Interviewer: The target is phospholipase A2 inhibitor subunit gamma B-like, from Podarcis: MPVPLGLLLFSVLLTPGDSLECETCLGLDSNCNGTMERCSTHEDTCSVAFVEATVAEVTSQEIRKGCLSTHACGLAPFYLNLGKMFIARGKAVCCEGNDCASVSPQVPPINNTANGKKCPACLSLMGPCSSELAECTGAEDYCLDGILKSAPGWSDFIIRGCTTKSYCAILEKKIGPANIFGSVVGKCEPADKAPPSL

The starting nanobody, numbered sequentially like the target, is: QVQLQESGGGLVQPGGSLRLSCAASGSKVYIYPVGWYRQPPGKQREWVATIMLFNITLYADSVKGRFAISRDNAKNTVYLQMNDLKPEDTAVYYCNAYNSYSDSWGQGTQVTVSS

In silico complex, binder last:
């Protein structure tokens, strides 16, 4: 026989092209259980993410499970301060298979200690930009100057504030469930310190 | 790659109500800002309402207090509840889901408010 039957059956059973599947869900103020969903070709790991946001003084939490690019793995917790109307913190942790059930992203509370830096603050989706400055706290060493992209031909929204290096990395790589606005483009620059007291 | 399909349009008398649905497939709707837009006859498409992450909702001034946007993650669907409808609300209504990687529109659903 030119080809053994066992080799042909083995080749069919091992066909390439099976995509990674990950549990996918969103929990609002709670954990979540979801169904296994196929990942895109750009997503090569599973993840569990925690995001907490305070919007107009109302705090809520999300647990997000789903597919992620490994380029987003290992990033420190992010902190984002767009001024009085929006503050957030979060982290995504990469995991494989059954290990995802035991993953709990560890995100320290917001450190409210001012670090001497300030950034222009705006989330123009919530109202026109003002001259507000966000007081940067903790590890928020960068100013975000970004745009939440709308559909083509519509006005974009301005997003500015204090953030951490980790959020700037998420933004630059355009990756993952930790990008809480989903369509932000922009840049981070090191925040200037407040002028010294006279 | 999210695909969107609107439904729930129709003919209604002034003062009536309709609920529009934007059913999503191919991706989870909760990872996108989802907006409703409308195109009145002979006019440019205009923004109506948006639901953001963390259930932040925003409305055009012309619909505030009459329209309500919501999201059902289990059904992967965004809704637009339209109350106290007026003839000027007559339009084709579109939903849009947009992020850094995709821009998706539904095909639209006709809403006609006539006496």
């Amino acid at each position: 026989m030119p080809v053994p039957l066992g080799l042909l059956l083995f080749s069919v059973l091992l066909t390439p092209g099976d995509s990674l599947e990950c549990e996918t869900c969103l929990g609002l103020d709670s954990n979540c259980n979801g169904t296994m969903e196929r990942c895109s070709t750009h997503e090569d790991t599973c993840s569990v993410a925690f995001v907490e946001a305070t919007v107009a003084e109302v705090t809520s939490q999300e647990i997000r499970k789903g597919c992620l690019s490994t380029h987003a793995c290992g990033l420190a917790p992010f902190y984002l301060n767009l001024g009085k109307m929006f503050i957030a913190r979060g982290k995504a942790v990469c995991c494989e298979g059954n290990d995802c059930a035991s993953v709990s992203p560890q995100v320290p509370p917001i450190n409210n200690t001012a670090n001497g830096k300030k950034c222009p603050a705006c989330l123009s989706l919530m109202g026109p930009c003002s001259s507000e400055l966000a007081e940067c706290t903790g590890a928020e060493d960068y100013c975000l100057d970004g745009i939440l992209k709308s559909a083509p031909g519509w006005s974009d929204f301005i997003i500015r504030g204090c953030t951490t290096k980790s959020y700037c990395a998420i933004l630059e790589k355009k990756i993952g469930p930790a990008n809480i606005f989903g369509s932000v483009v922009g840049k981070c620059e090191p925040a200037d310190k407040a002028p010294p007291s006279l | 790659q999210v695909q969107l399909q609107e439904s729930g349009g129709g003919l209604v008398q002034p003062g009536g109500s309709l609920r529009l649905s934007c059913a999503a497939s191919g991706s989870k709707v909760y990872i996108y800002p989802v907006g409703w837009y409308r195109q009145p006859p002979g006019k440019q498409r205009e923004w109506v309402a948006t639901i953001m992450l963390f259930n932040i909702t925003l409305y055009a001034d012309s619909v505030k207090g009459r329209f309500a946007i919501s999201r059902d993650n289990a059904k992967n669907t965004v809704y637009l509840q339209m109350n106290d409808l007026k003839p000027e609300d007559t339009a084709v209504y579109y939903c849009n889901a947009y992020n850094s990687y995709s821009d998706s529109w539904g095909q639209g659903t006709q809403v006609t408010v006539s006496s």

Designer: Every structure and every effect on binding here is a computer prediction, not a measurement.

Interviewer: The first round is N99T/S100N/Y101W in CDR3, where the old residues only graze the target around Lys174 and Ser183. Is this variant predicted to be the better binder?

Designer: No, predicted comparable. The new side chains also skim the surface, apparently adding little, and the binder's Arg45 and Trp105 leave target Trp154. The starting design remains the parent, the one we build on.

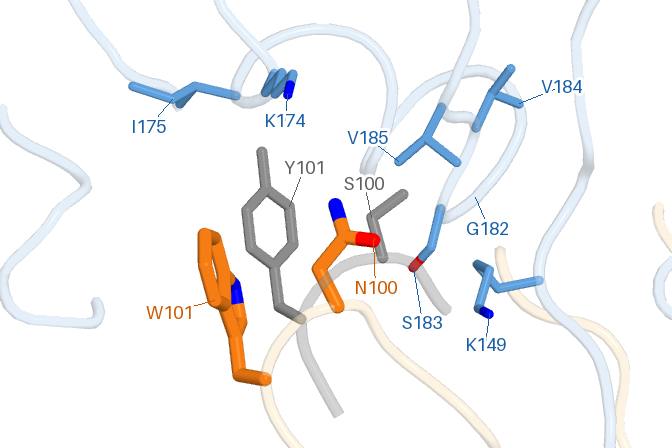
S100N and Y101W, old side chains gray and new ones orange, with target Lys174, Ile175 and Ser183 in blue. Throughout, dashed lines are the polar contacts of just the one model drawn; a bond that most other predictions lack is treated as absent in the text.

Interviewer: S100Y alone replaces a serine brushing target Asn179, Gly182 and Ser183. Is tighter binding expected?

Designer: No, about as tight, so the parent stays. Tyrosine rests against target Pro177, but the same two contacts with target Trp154 go, perhaps cancelling the gain.

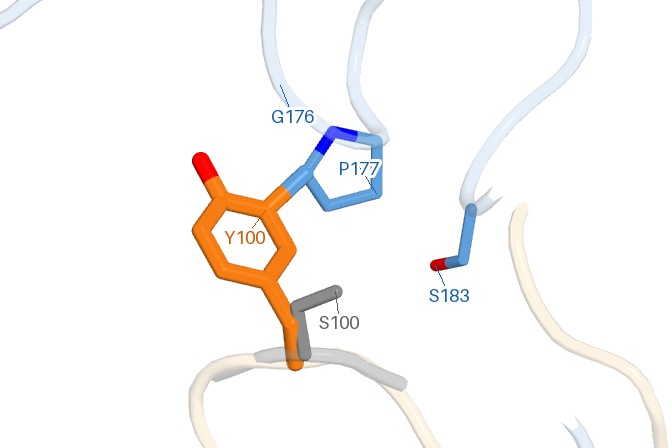
S100Y near target Pro177 and Ser183, with the old binder laid onto the new pose.

Interviewer: In CDR2, Ile56 lies against target Val55 and Phe86. Would I56W be a step backward?

Designer: No, the prediction is more like standing still. Tryptophan keeps both contacts and adds target Leu123, while binder Lys28 loses its salt bridge to target Glu37, possibly an even trade. Ile56 stays.

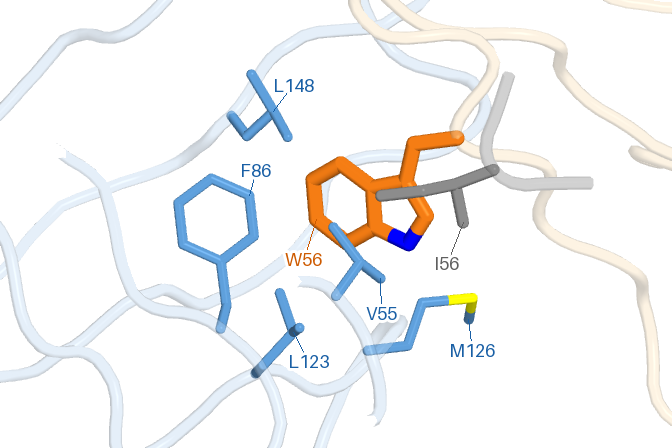
I56W with target Val55, Phe86 and Leu123.

Interviewer: In I31A/T50Y/L58F, CDR1's Ile31 and CDR2's Thr50 start without steady contacts, while CDR2's Leu58 touches target Leu125. A better or a worse binder?

Designer: A better binder, by prediction, and the new parent. Tyr50 meets target Phe157, Phe58 covers target Ser124, Leu125 and Phe157, and framework Trp47 gains target Trp154. The added rings plausibly suit this hydrophobic patch, though this round cannot divide the credit among the swaps.

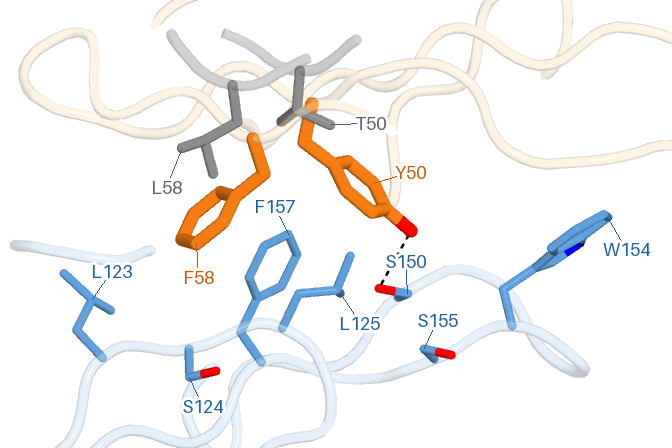
T50Y and L58F with target Ser124, Leu125, Trp154 and Phe157.

Interviewer: F58L returns that ring on target Ser124, Leu125 and Phe157 to leucine. Is it predicted to be better?

Designer: No, predicted far worse. Of those partners, leucine holds only Phe157. This isolates Phe58 as important in this parent, probably because its broad face spans the patch, and it stays.

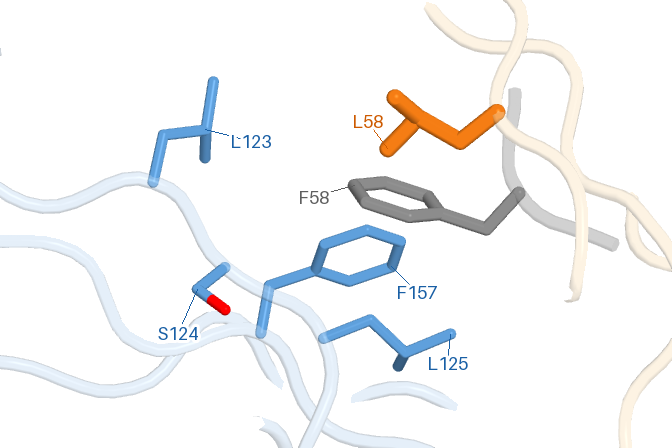
F58L with target Ser124, Leu125 and Phe157.

Interviewer: F58W puts a larger ring in place of the same phenylalanine. Does it bind more tightly than the parent?

Designer: No, about as tightly, as modelled. Tryptophan keeps the ring's partners and also touches target Leu123. Either aromatic seems to cover enough surface, and Phe58 carries on.

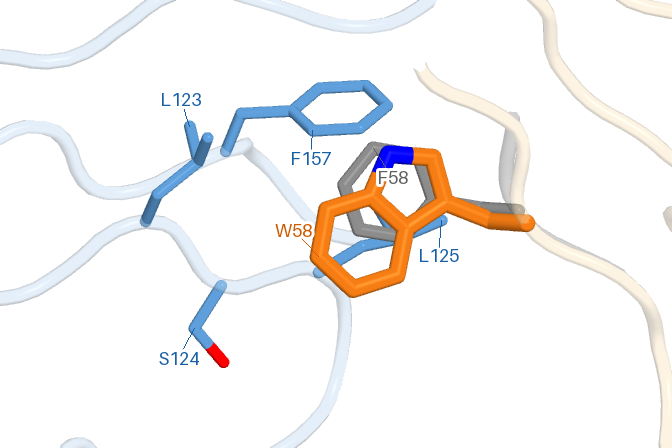
F58W with target Leu123, Ser124, Leu125 and Phe157.

Interviewer: Pro33 in CDR1 hardly reaches target Leu148 and Phe181. Would P33I be a step backward?

Designer: No, a predicted step forward, and it joins the parent. Isoleucine settles against target Leu148. That firmer hydrophobic contact may outweigh two losses: binder Tyr30's hydrogen bond to the backbone of target Cys25, and binder Met52's contact with target Phe181.

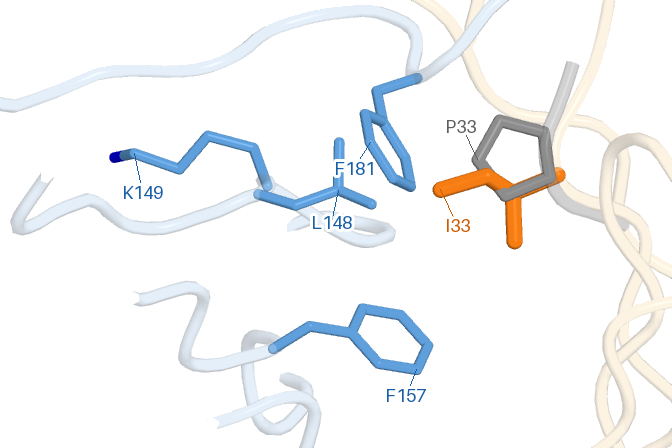
P33I with target Leu148, Phe157 and Phe181.

Interviewer: I33F/F54G/Y101R changes all three loops. Ile33 touches target Leu148, Phe54 lies across target Val51, Ala53 and Glu62, and Tyr101 grazes target Ser40 and Glu43. Better or worse?

Designer: Far worse, by prediction, so the parent stands. No reliable pose emerges, leaving no contacts to read. Glycine removes a whole ring and phenylalanine might crowd its site, but no single swap can take the blame.

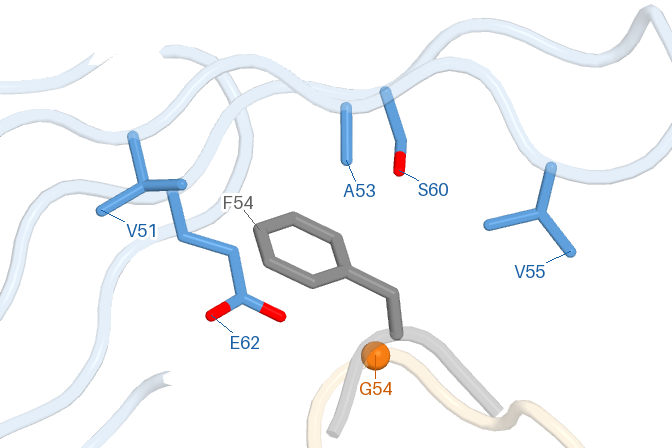
F54G near target Val51, Ala53 and Glu62, with the variant laid onto the parent's pose.

Interviewer: F54L alone changes that CDR2 ring on the target's strand residues Val51, Ala53 and Glu62. Is it predicted to be better?

Designer: No, predicted worse. Leucine touches the same residues plus target Ser60, so lost partners don't explain it. A flat ring may simply fit the strands more closely. Phe54 stays.

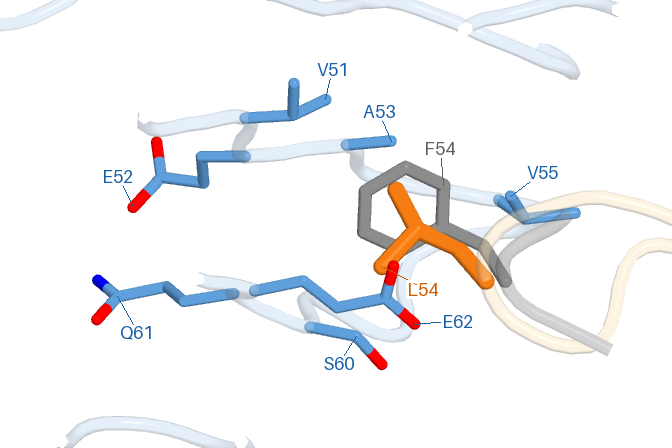
F54L with target Val51, Ala53, Ser60 and Glu62.

Interviewer: Tyr98 in CDR3 lies along the target loop from Lys149 to Pro152. Does Y98R bind more tightly?

Designer: No, it is expected to bind far less tightly, and is dropped. Arginine only brushes target Ser150, Ala151 and Phe157. A flexible, charged chain probably cannot replace the ring's broad contact with this loop.

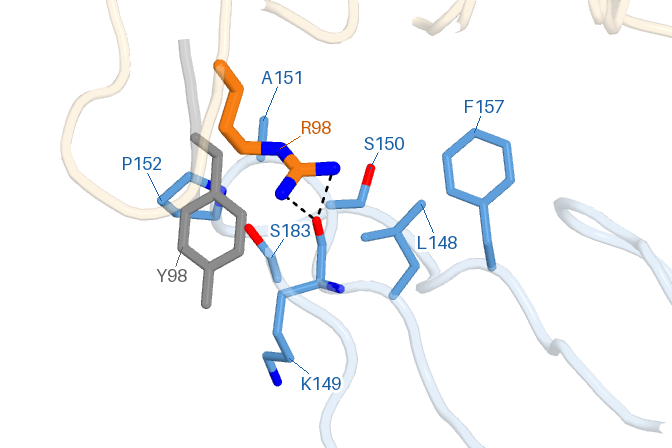
Y98R with target Lys149, Ser150, Ala151 and Pro152.

Interviewer: Tyr30 in CDR1 leans on target Leu26. Would Y30H be a step backward?

Designer: No, computed binding hardly moves. Histidine touches target Leu26 and Leu28 and hydrogen-bonds to the former's backbone. Another polar ring seems an adequate substitute, but the parent keeps tyrosine.

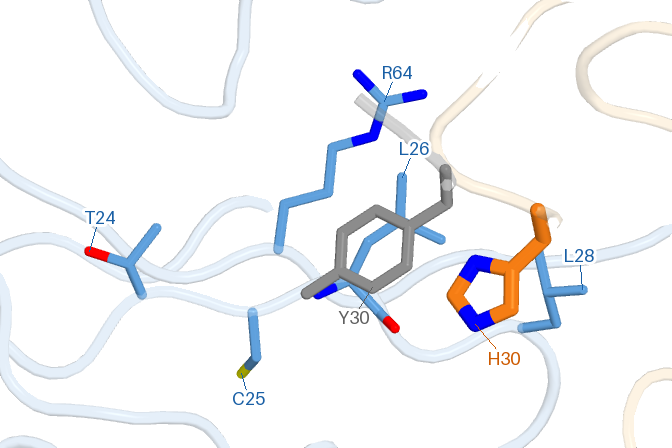
Y30H with target Cys25, Leu26 and Leu28.

Interviewer: Met52 in CDR2 contacts target Leu148 and Phe157. Does M52I make a better or a worse binder?

Designer: A far better one, by prediction, and the new parent. Isoleucine itself keeps only target Phe157. Elsewhere, binder Ala31 gains a backbone-to-backbone hydrogen bond with target Ile180, binder Lys28 hydrogen-bonds to target Thr35, and binder Ile33 reaches target Phe157. The stiffer, branched side chain may help neighbouring CDR1 settle.

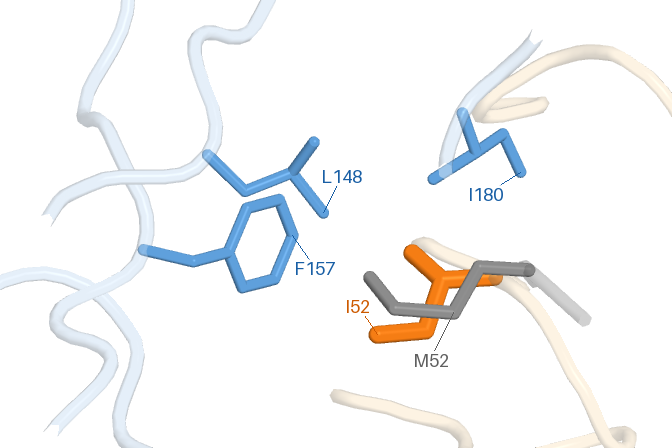
M52I with target Leu148, Phe157 and Ile180.

Interviewer: Next door, binder Leu53 touches target Phe86 and Ile180. Is L53F predicted to be better?

Designer: No, predicted comparable. Phenylalanine contacts target Phe86, Leu148, Ile159 and Phe181, but both newly gained hydrogen bonds disappear. Wider hydrophobic coverage may just offset them. Leucine stays.

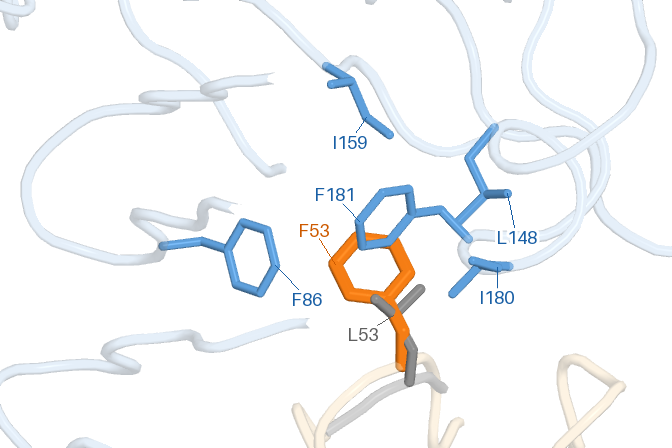
L53F with target Phe86, Leu148, Ile159 and Phe181.

Interviewer: Binder Tyr30 now both rests on target Leu26 and hydrogen-bonds to its backbone. Does Y30M bind more tightly?

Designer: No, far less tightly, as modelled, so tyrosine stays. Methionine lies along target Leu26 to Leu28 without that bond. The binder also loses its hydrogen bonds to target Thr35 and Ile180 and its salt bridge to target Glu37. Since histidine is tolerated in the earlier parent, a ring that can hydrogen-bond seems important here.

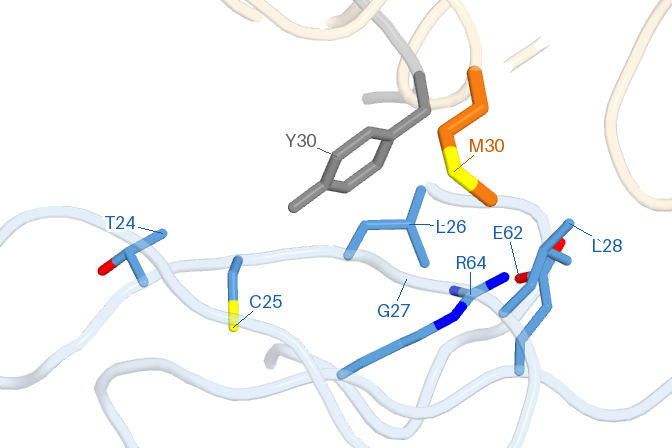
Y30M with target Leu26, Gly27 and Leu28.

Interviewer: Asp103 in CDR3 only skims target Ala151 and Pro152. Would D103V be a step backward?

Designer: Yes, predicted binding worsens sharply, and aspartate stays. Valine still grazes target Pro152, binder Lys28 loses its bond to target Thr35, and binder Leu53 gains target Phe181. These small shifts don't explain so large a drop.

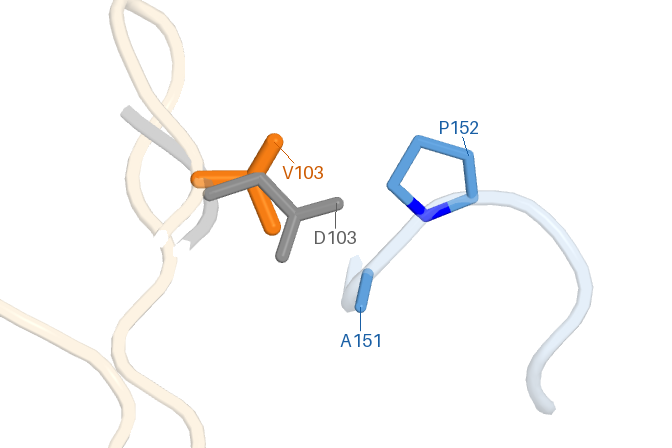
D103V with target Ala151 and Pro152.

Interviewer: L53V shortens the CDR2 leucine that meets target Phe86 and Ile180. Better or worse?

Designer: A worse binder, by prediction, so it is dropped. Valine touches target Ile180 and Phe181 but misses Phe86, and CDR1 loses its salt bridge and its hydrogen bonds to target Thr35 and Ile180. With phenylalanine tolerated, valine is probably too short.

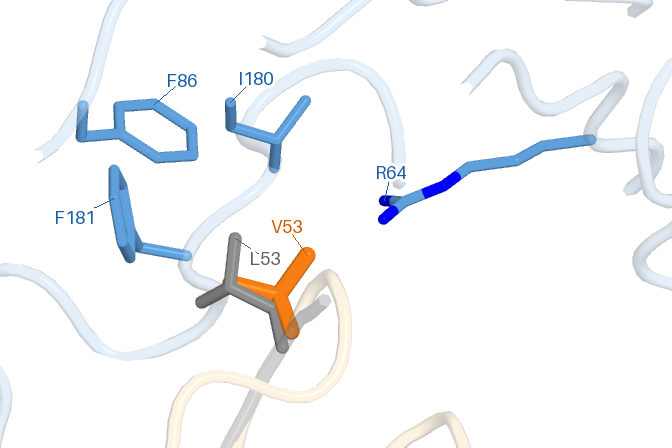
L53V with target Phe86, Ile180 and Phe181.

Interviewer: Which design comes out best overall?

Designer: The one carrying I31A/P33I/T50Y/M52I/L58F, predicted to bind far better than the start, with a confidently modelled interface: QVQLQESGGGLVQPGGSLRLSCAASGSKVYAYIVGWYRQPPGKQREWVAYIILFNITFYADSVKGRFAISRDNAKNTVYLQMNDLKPEDTAVYYCNAYNSYSDSWGQGTQVTVSS

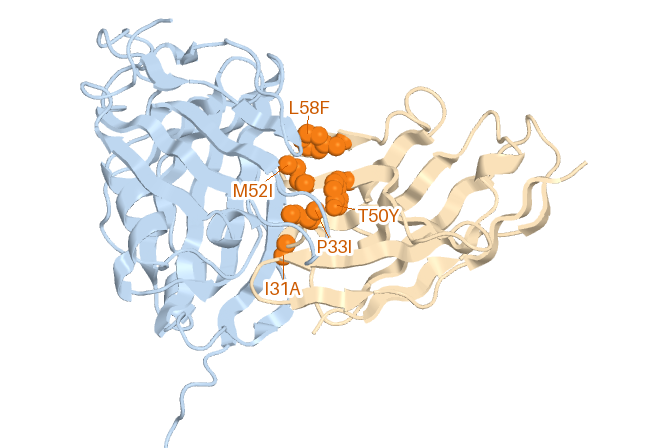
The final complex, target pale blue and binder pale orange, with side chains that differ from the start as orange spheres.

Interviewer: What does this target want from a binder?

Designer: The predictions favor a hydrophobic centre over target Leu125, Leu148 and Phe157, made of binder Ile33, Ile52 and an aromatic at 58. Tyr50 sits there too, though it is never changed alone. They also favor phenylalanine at binder position 54 against the strands, tyrosine at 98 along the loop, and a hydrophobic residue at least leucine's size at 53.

Around that centre, they favor a hydrogen-bonding ring at binder position 30 and, for unclear reasons, aspartate over valine at 103. The best model also pairs binder Lys28 with target Glu37 and sets the framework against target Trp154. The swaps to avoid are those that remove rings at 30, 54, 58 or 98, or shorten 53. Extra bulk at 53, 56 or 100 adds contacts without improving predicted binding.